# Designing a nanobody against a bacterial gamma-glutamylcyclotransferase family protein

The target is a bacterial gamma-glutamylcyclotransferase family protein.

Target sequence: MQKPLVFVYGSLRRGQRAHPRLRPAAVCLGRASVSGRLHDCGCYPAALPSRRPGERVHGELYRLTRPDVLAALDRYEDCDPQAPHGGEYRREPAAVRLAGRRLSAWVYWHNGPLRGARRIRTGIWRGPGR

Starting nanobody, numbered sequentially along the chain: QVQLQESGGGLVQAGGSLRLSCTTSGRTFRIAAVSWFRQAPGEEREFVGAINRQSGRTYYADSVKGRFTISRDNAKNTFYLQMNSLKTEDTAVYYCAASNLKNAYTAEEYDYWGQGTQVTVSS

All structures and binding outcomes here are computed predictions, not measurements.

## 1. Positions 101 and 111

Do L to Q at position 101 and D to G at position 111 make a better, worse or equivalent binder? A far worse one, by prediction.

In the starting CDR3 loop, L101 rests against target R17 and A18, while D111 forms a salt bridge with that arginine. The variant cannot be placed reliably on the target. Losing both nonpolar packing and a charge pair is a plausible cause.

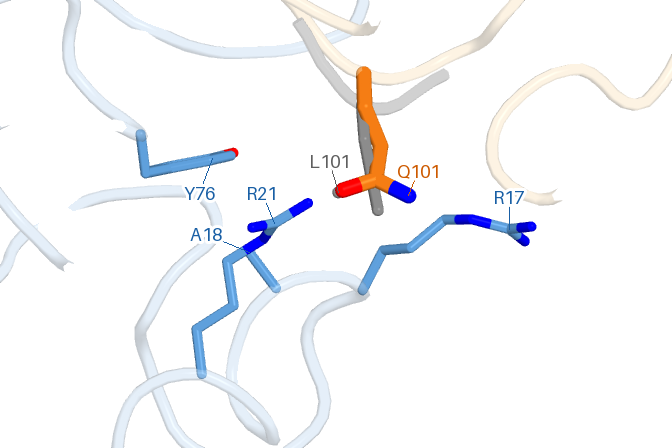
L to Q at position 101, with the old side chain gray, the new one orange, and target R17, A18, R21 and Y76 blue. Each close-up shows one of several predicted models, with close polar atoms joined by dashes; the description keeps to bonds found in a majority of the models.

## 2. Positions 54 and 111

Is predicted binding worse or better with Q to L at position 54 and D to I at position 111? Worse.

In CDR2, leucine keeps glutamine's contact with target Y44 and adds C41. Isoleucine only grazes target R17, so the salt bridge disappears. That loss may outweigh the added packing, though neither mutation is tested alone.

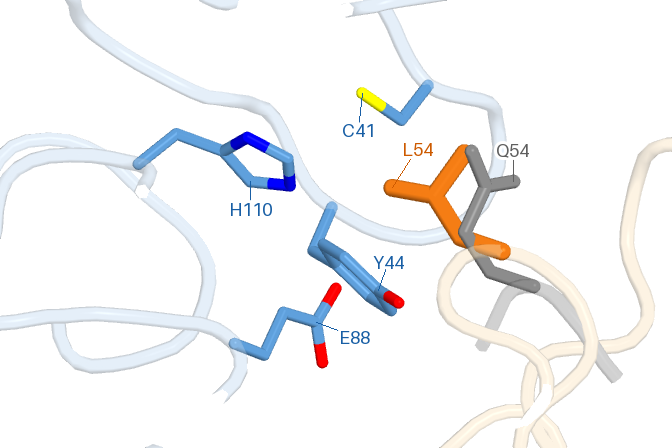
Q to L at position 54, with target C41, Y44, E88 and H110.

## 3. Position 57

How would binding shift if the binder took on R to L at position 57? It is predicted to weaken.

This CDR2 residue still touches target D78, but leucine cannot form arginine's salt bridge, which suggests that the charge matters. Binder F29 and R30 also lose contacts with the target's tail.

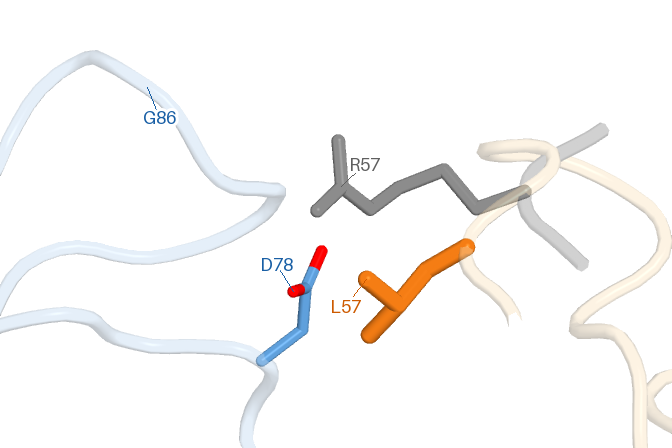
R to L at position 57, with target D78 and G86.

## 4. Positions 103 and 111

Is the binder better, worse or equivalent with N to F at position 103 and D to S at position 111? Worse, as modelled.

In CDR3, phenylalanine spreads across target Y76, E77, D78 and E88 but gives up asparagine's hydrogen bond to the Y76 backbone. Serine replaces the salt bridge to target R17 with a hydrogen bond. Broader packing apparently fails to compensate.

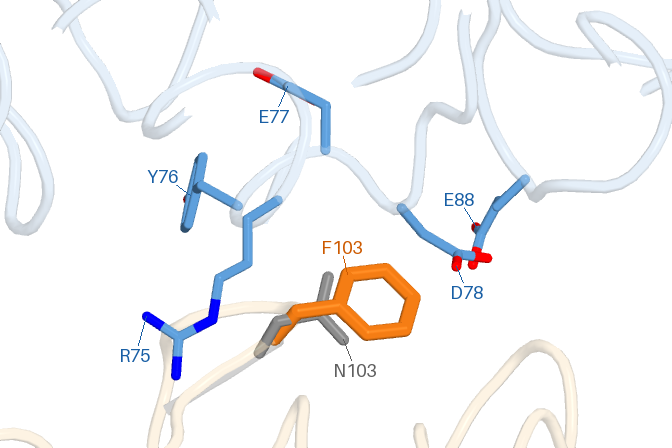
N to F at position 103, with target R75, Y76, E77, D78 and E88.

## 5. Positions 30 and 54

Is binding worse or better with R to I at position 30 and Q to E at position 54? It is predicted to be far worse.

No dependable complex emerges. In the incumbent, still the starting design, R30 of CDR1 hydrogen bonds to the backbone of target G129, and binder Q54 lies against target Y44. Isoleucine may release the target's tail, while glutamate may repel nearby target E88.

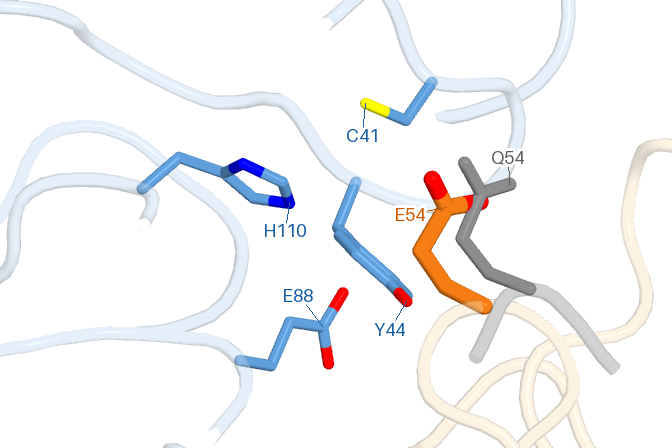
Q to E at position 54, with target C41, Y44, E88 and H110.

## 6. Positions 32 and 100

How would binding shift with A to G at position 32 and N to S at position 100? It is expected to strengthen, and this design becomes the incumbent.

In CDR1, glycine gives up most of alanine's contact with target C43 and Y44. In CDR3, serine stays against target C43 and adds a hydrogen bond to R17. Binder F29 now meets target G42, and binder Q54 moves from target Y44 to E88. The smaller residues may let the loops settle differently, but the credit belongs to the pair.

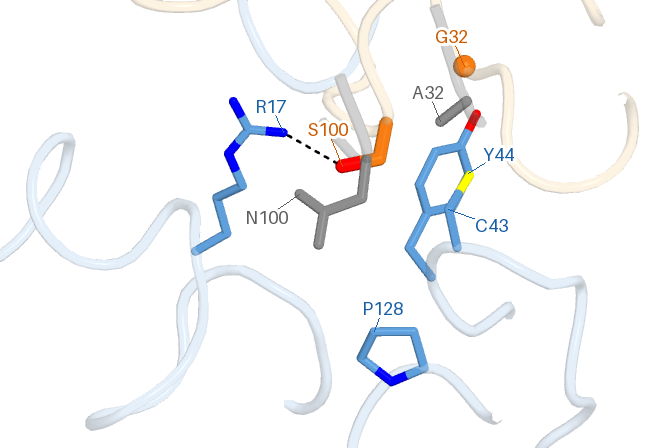
N to S at position 100 and A to G at position 32, with target R17, C43, Y44 and P128.

## 7. Positions 102 and 110

Do K to D at position 102 and Y to F at position 110 give a better, worse or equivalent binder? A far worse one, by prediction.

The incumbent's K102, in CDR3, sits among target Y44, Y76 and Y89 and pairs with E77, whereas its Y110 only brushes target R17. The variant has no trustworthy placement. A short acid facing target E77 is the likelier culprit, although the trial does not isolate it.

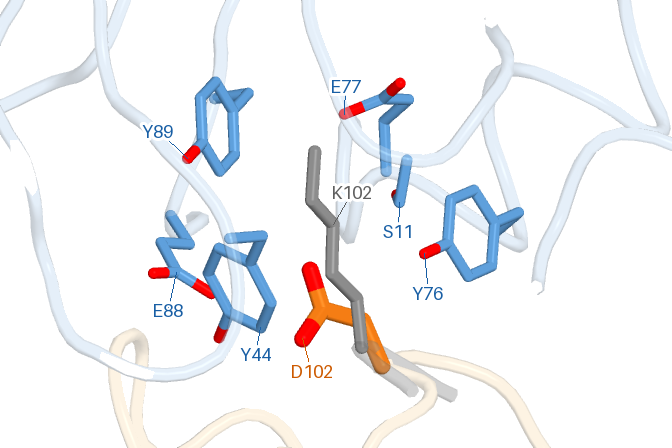
K to D at position 102, overlaid on the earlier design's pose, with target Y44, Y76, E77 and Y89.

## 8. Position 52

Is predicted binding worse or better with N to M at position 52? Neither; it is about unchanged, and the incumbent stays.

Methionine preserves this CDR2 residue's contact with target D78 but drops its hydrogen bond to E88. That bond seems dispensable, or is offset as binder N103 gains contacts with target R21 and Y76.

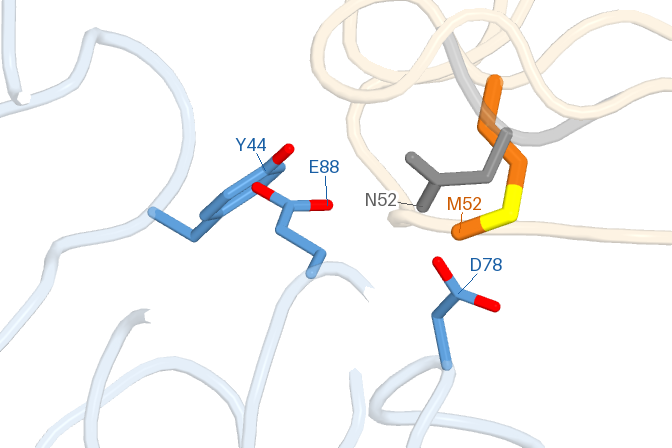
N to M at position 52, with target Y44, D78 and E88.

## 9. Positions 29 and 52

How would binding respond to F to L at position 29 and N to E at position 52? It is predicted to weaken.

In CDR1, residue 29 trades contact with target G42 for a backbone hydrogen bond with C43. Glutamate brings negative charge close to target D78 and E88. Since neutral methionine is tolerated there, repulsion is a reasonable suspect.

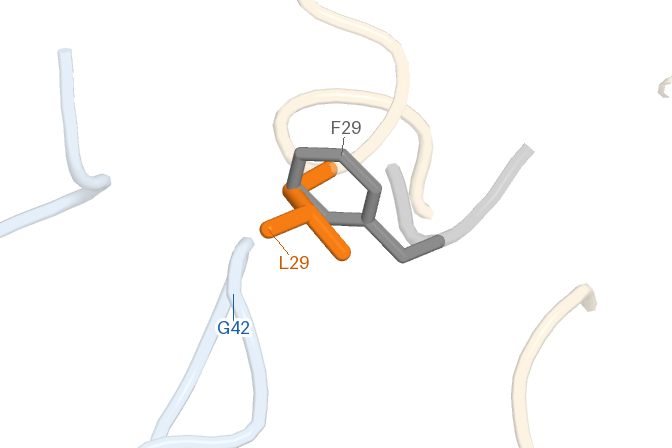
F to L at position 29, with target G42.

## 10. Positions 52 and 101

Is the binder better, worse or equivalent with N to H at position 52 and L to Y at position 101? Worse, as computed.

Histidine, like methionine, touches target D78 without bonding to E88. Tyrosine keeps leucine's contacts with target R17, A18 and Y76 and adds R21. Its bulk may displace other loops, since binder F29, S55 and Y59 lose contacts, but the cause remains uncertain.

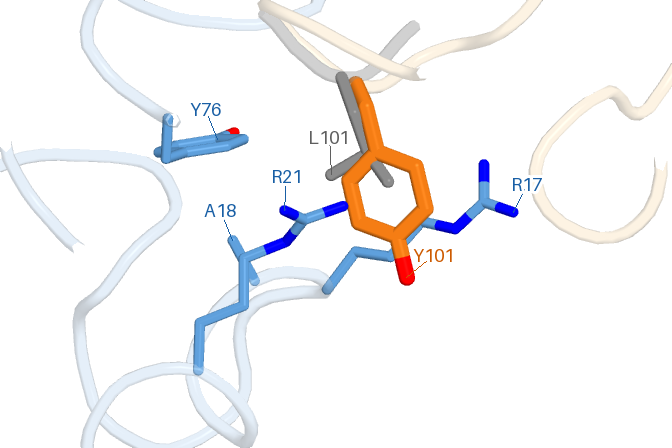
L to Y at position 101, with target R17, A18, R21 and Y76.

## 11. Position 54

Is predicted binding worse or better with Q to R at position 54? Better, and the mutation joins the incumbent.

Glutamine merely rests against target E88. Arginine forms a salt bridge with it and lies along target C41 and Y44. Supplying both packing and complementary charge probably explains the gain. Leucine offers only packing and glutamate the opposite charge, consistent with their paired trials.

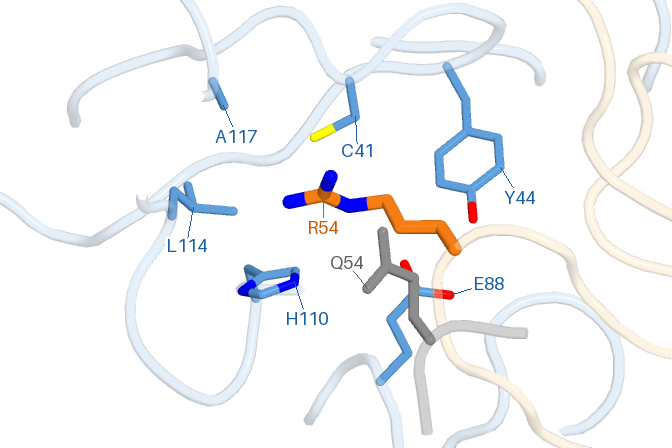
Q to R at position 54, with target C41, Y44, E88 and H110.

## 12. Position 103

How would binding shift if the binder took on N to R at position 103? It is expected to stay about level, so asparagine remains.

Asparagine hydrogen bonds to target R21 and the backbones of R75 and Y76. Arginine gains a salt bridge with target D78 but loses the side-chain bonds to R21 and Y76, apparently an even trade.

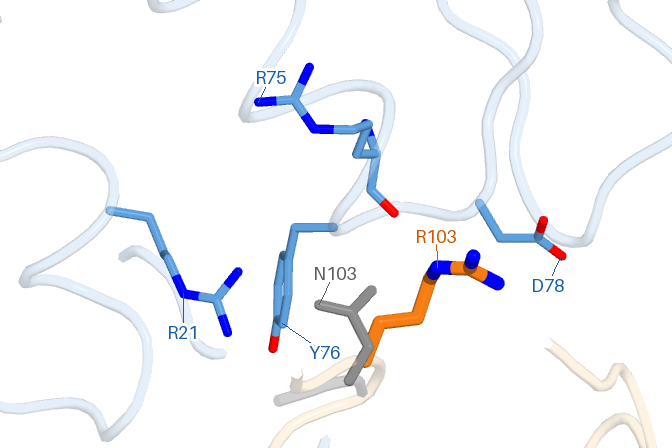
N to R at position 103, with target R21, R75, Y76 and D78.

## 13. Positions 57 and 102

Do R to N at position 57 and K to M at position 102 make a better, worse or equivalent binder? A worse one, by prediction.

Asparagine hydrogen bonds to target D78 and the G86 backbone, and methionine fits among the same target tyrosines as lysine. However, the salt bridges to target D78 and E77 vanish. Neutral contacts seem a poor substitute on this acidic patch.

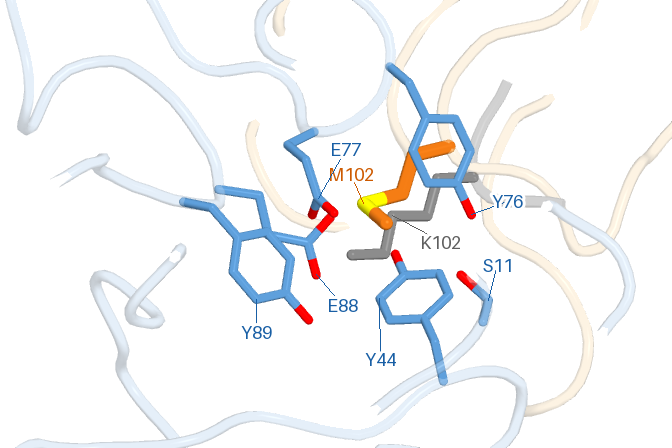
K to M at position 102, with target Y44, Y76, E77 and Y89.

## 14. Positions 100 and 104

Is modelled binding worse or better with S to T at position 100 and A to S at position 104? Neither, and the incumbent stays.

Binder S100 now has only glancing contacts, and threonine restores the hydrogen bond to target R17 and packing against C43. Residue 104, also in CDR3, skims target R21 either way. Contacts lost by binder F29 may cancel any gain.

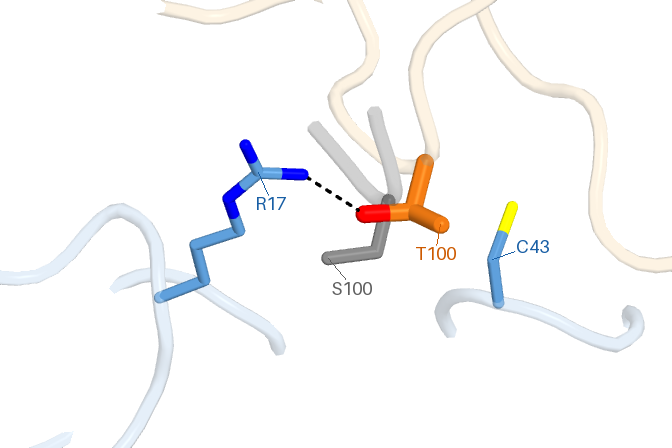
S to T at position 100, with target R17 and C43.

## 15. Position 103

How would binding shift with N to E at position 103? Little shift is predicted, and the mutation is not kept.

Glutamate forms salt bridges with target R21 and R75 but loses asparagine's hydrogen bonds to the target backbone. With both basic and acidic target residues within reach, this position appears to accept either charge without profiting.

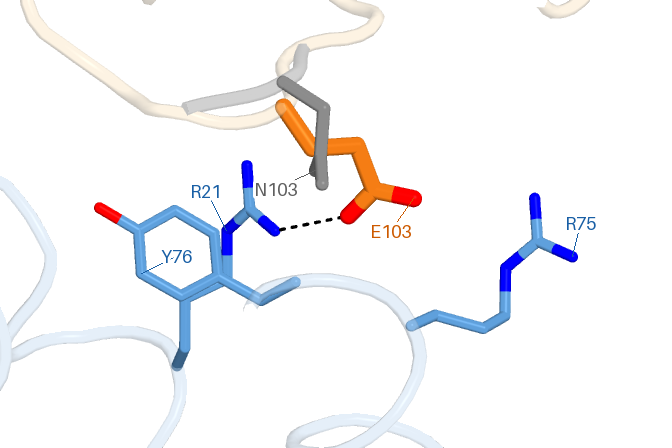
N to E at position 103, with target R21, R75 and Y76.

## 16. Position 104

Is the binder better, worse or equivalent with A to Q at position 104? Far worse, as modelled.

Alanine scarcely reaches target R21, while glutamine hydrogen bonds to it. Binder F29 and N52 lose contacts, but those same losses occur without a net penalty in trial 14. The contacts do not explain a drop this large.

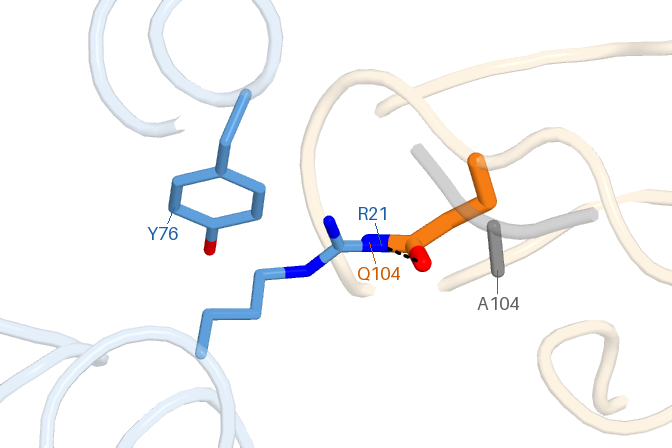
A to Q at position 104, with target R21 and Y76.

## 17. Positions 99 and 104

Is predicted binding worse or better with S to T at position 99 and A to S at position 104? Neither, so the incumbent stands.

In CDR3, S99 has no lasting target contact, and threonine only grazes target R17. Residue 104 again skims target R21. Such small changes at the rim probably alter too little to matter.

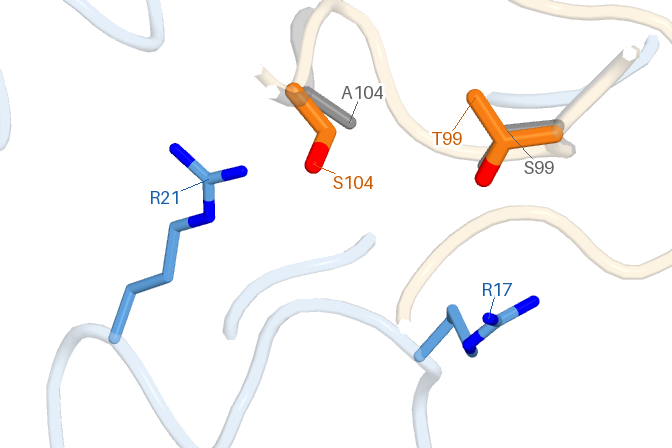
A to S at position 104 and S to T at position 99, with target R17 and R21.

## What the predictions favor

The best design carries A to G at position 32, Q to R at position 54 and N to S at position 100. It is predicted to bind far better than the start, with moderate confidence in its modelled interface.

Final sequence: QVQLQESGGGLVQAGGSLRLSCTTSGRTFRIGAVSWFRQAPGEEREFVGAINRRSGRTYYADSVKGRFTISRDNAKNTFYLQMNSLKTEDTAVYYCAASSLKNAYTAEEYDYWGQGTQVTVSS

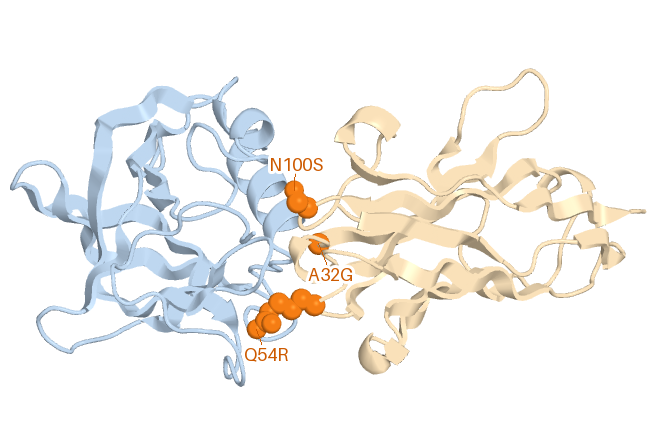
The final complex, with the target pale blue, the binder pale orange and side chains that differ from the start as orange spheres.

The predictions favor matched charges. Binder R54, R57 and K102 meet target E88, D78 and E77 respectively, and the long side chains at 54 and 102 also lie against target tyrosines. Binder E109 and D111 answer target R21 and R17. Single mutations support positions 54 and 57, while 102 and 111 are tested only in pairs and 109 is untested.

Around these, the favored binder keeps leucine at 101 against target R17, A18 and Y76, small residues at 32 and 100, and its own R27, F29 and R30 along the target's tail. Position 103 accepts polar side chains of either charge, and 104 does best with alanine or serine. The predictions argue against neutralizing the charge pairs, placing acids at 52, 54 or 102, or enlarging 104 to glutamine, even when a mutation adds contacts.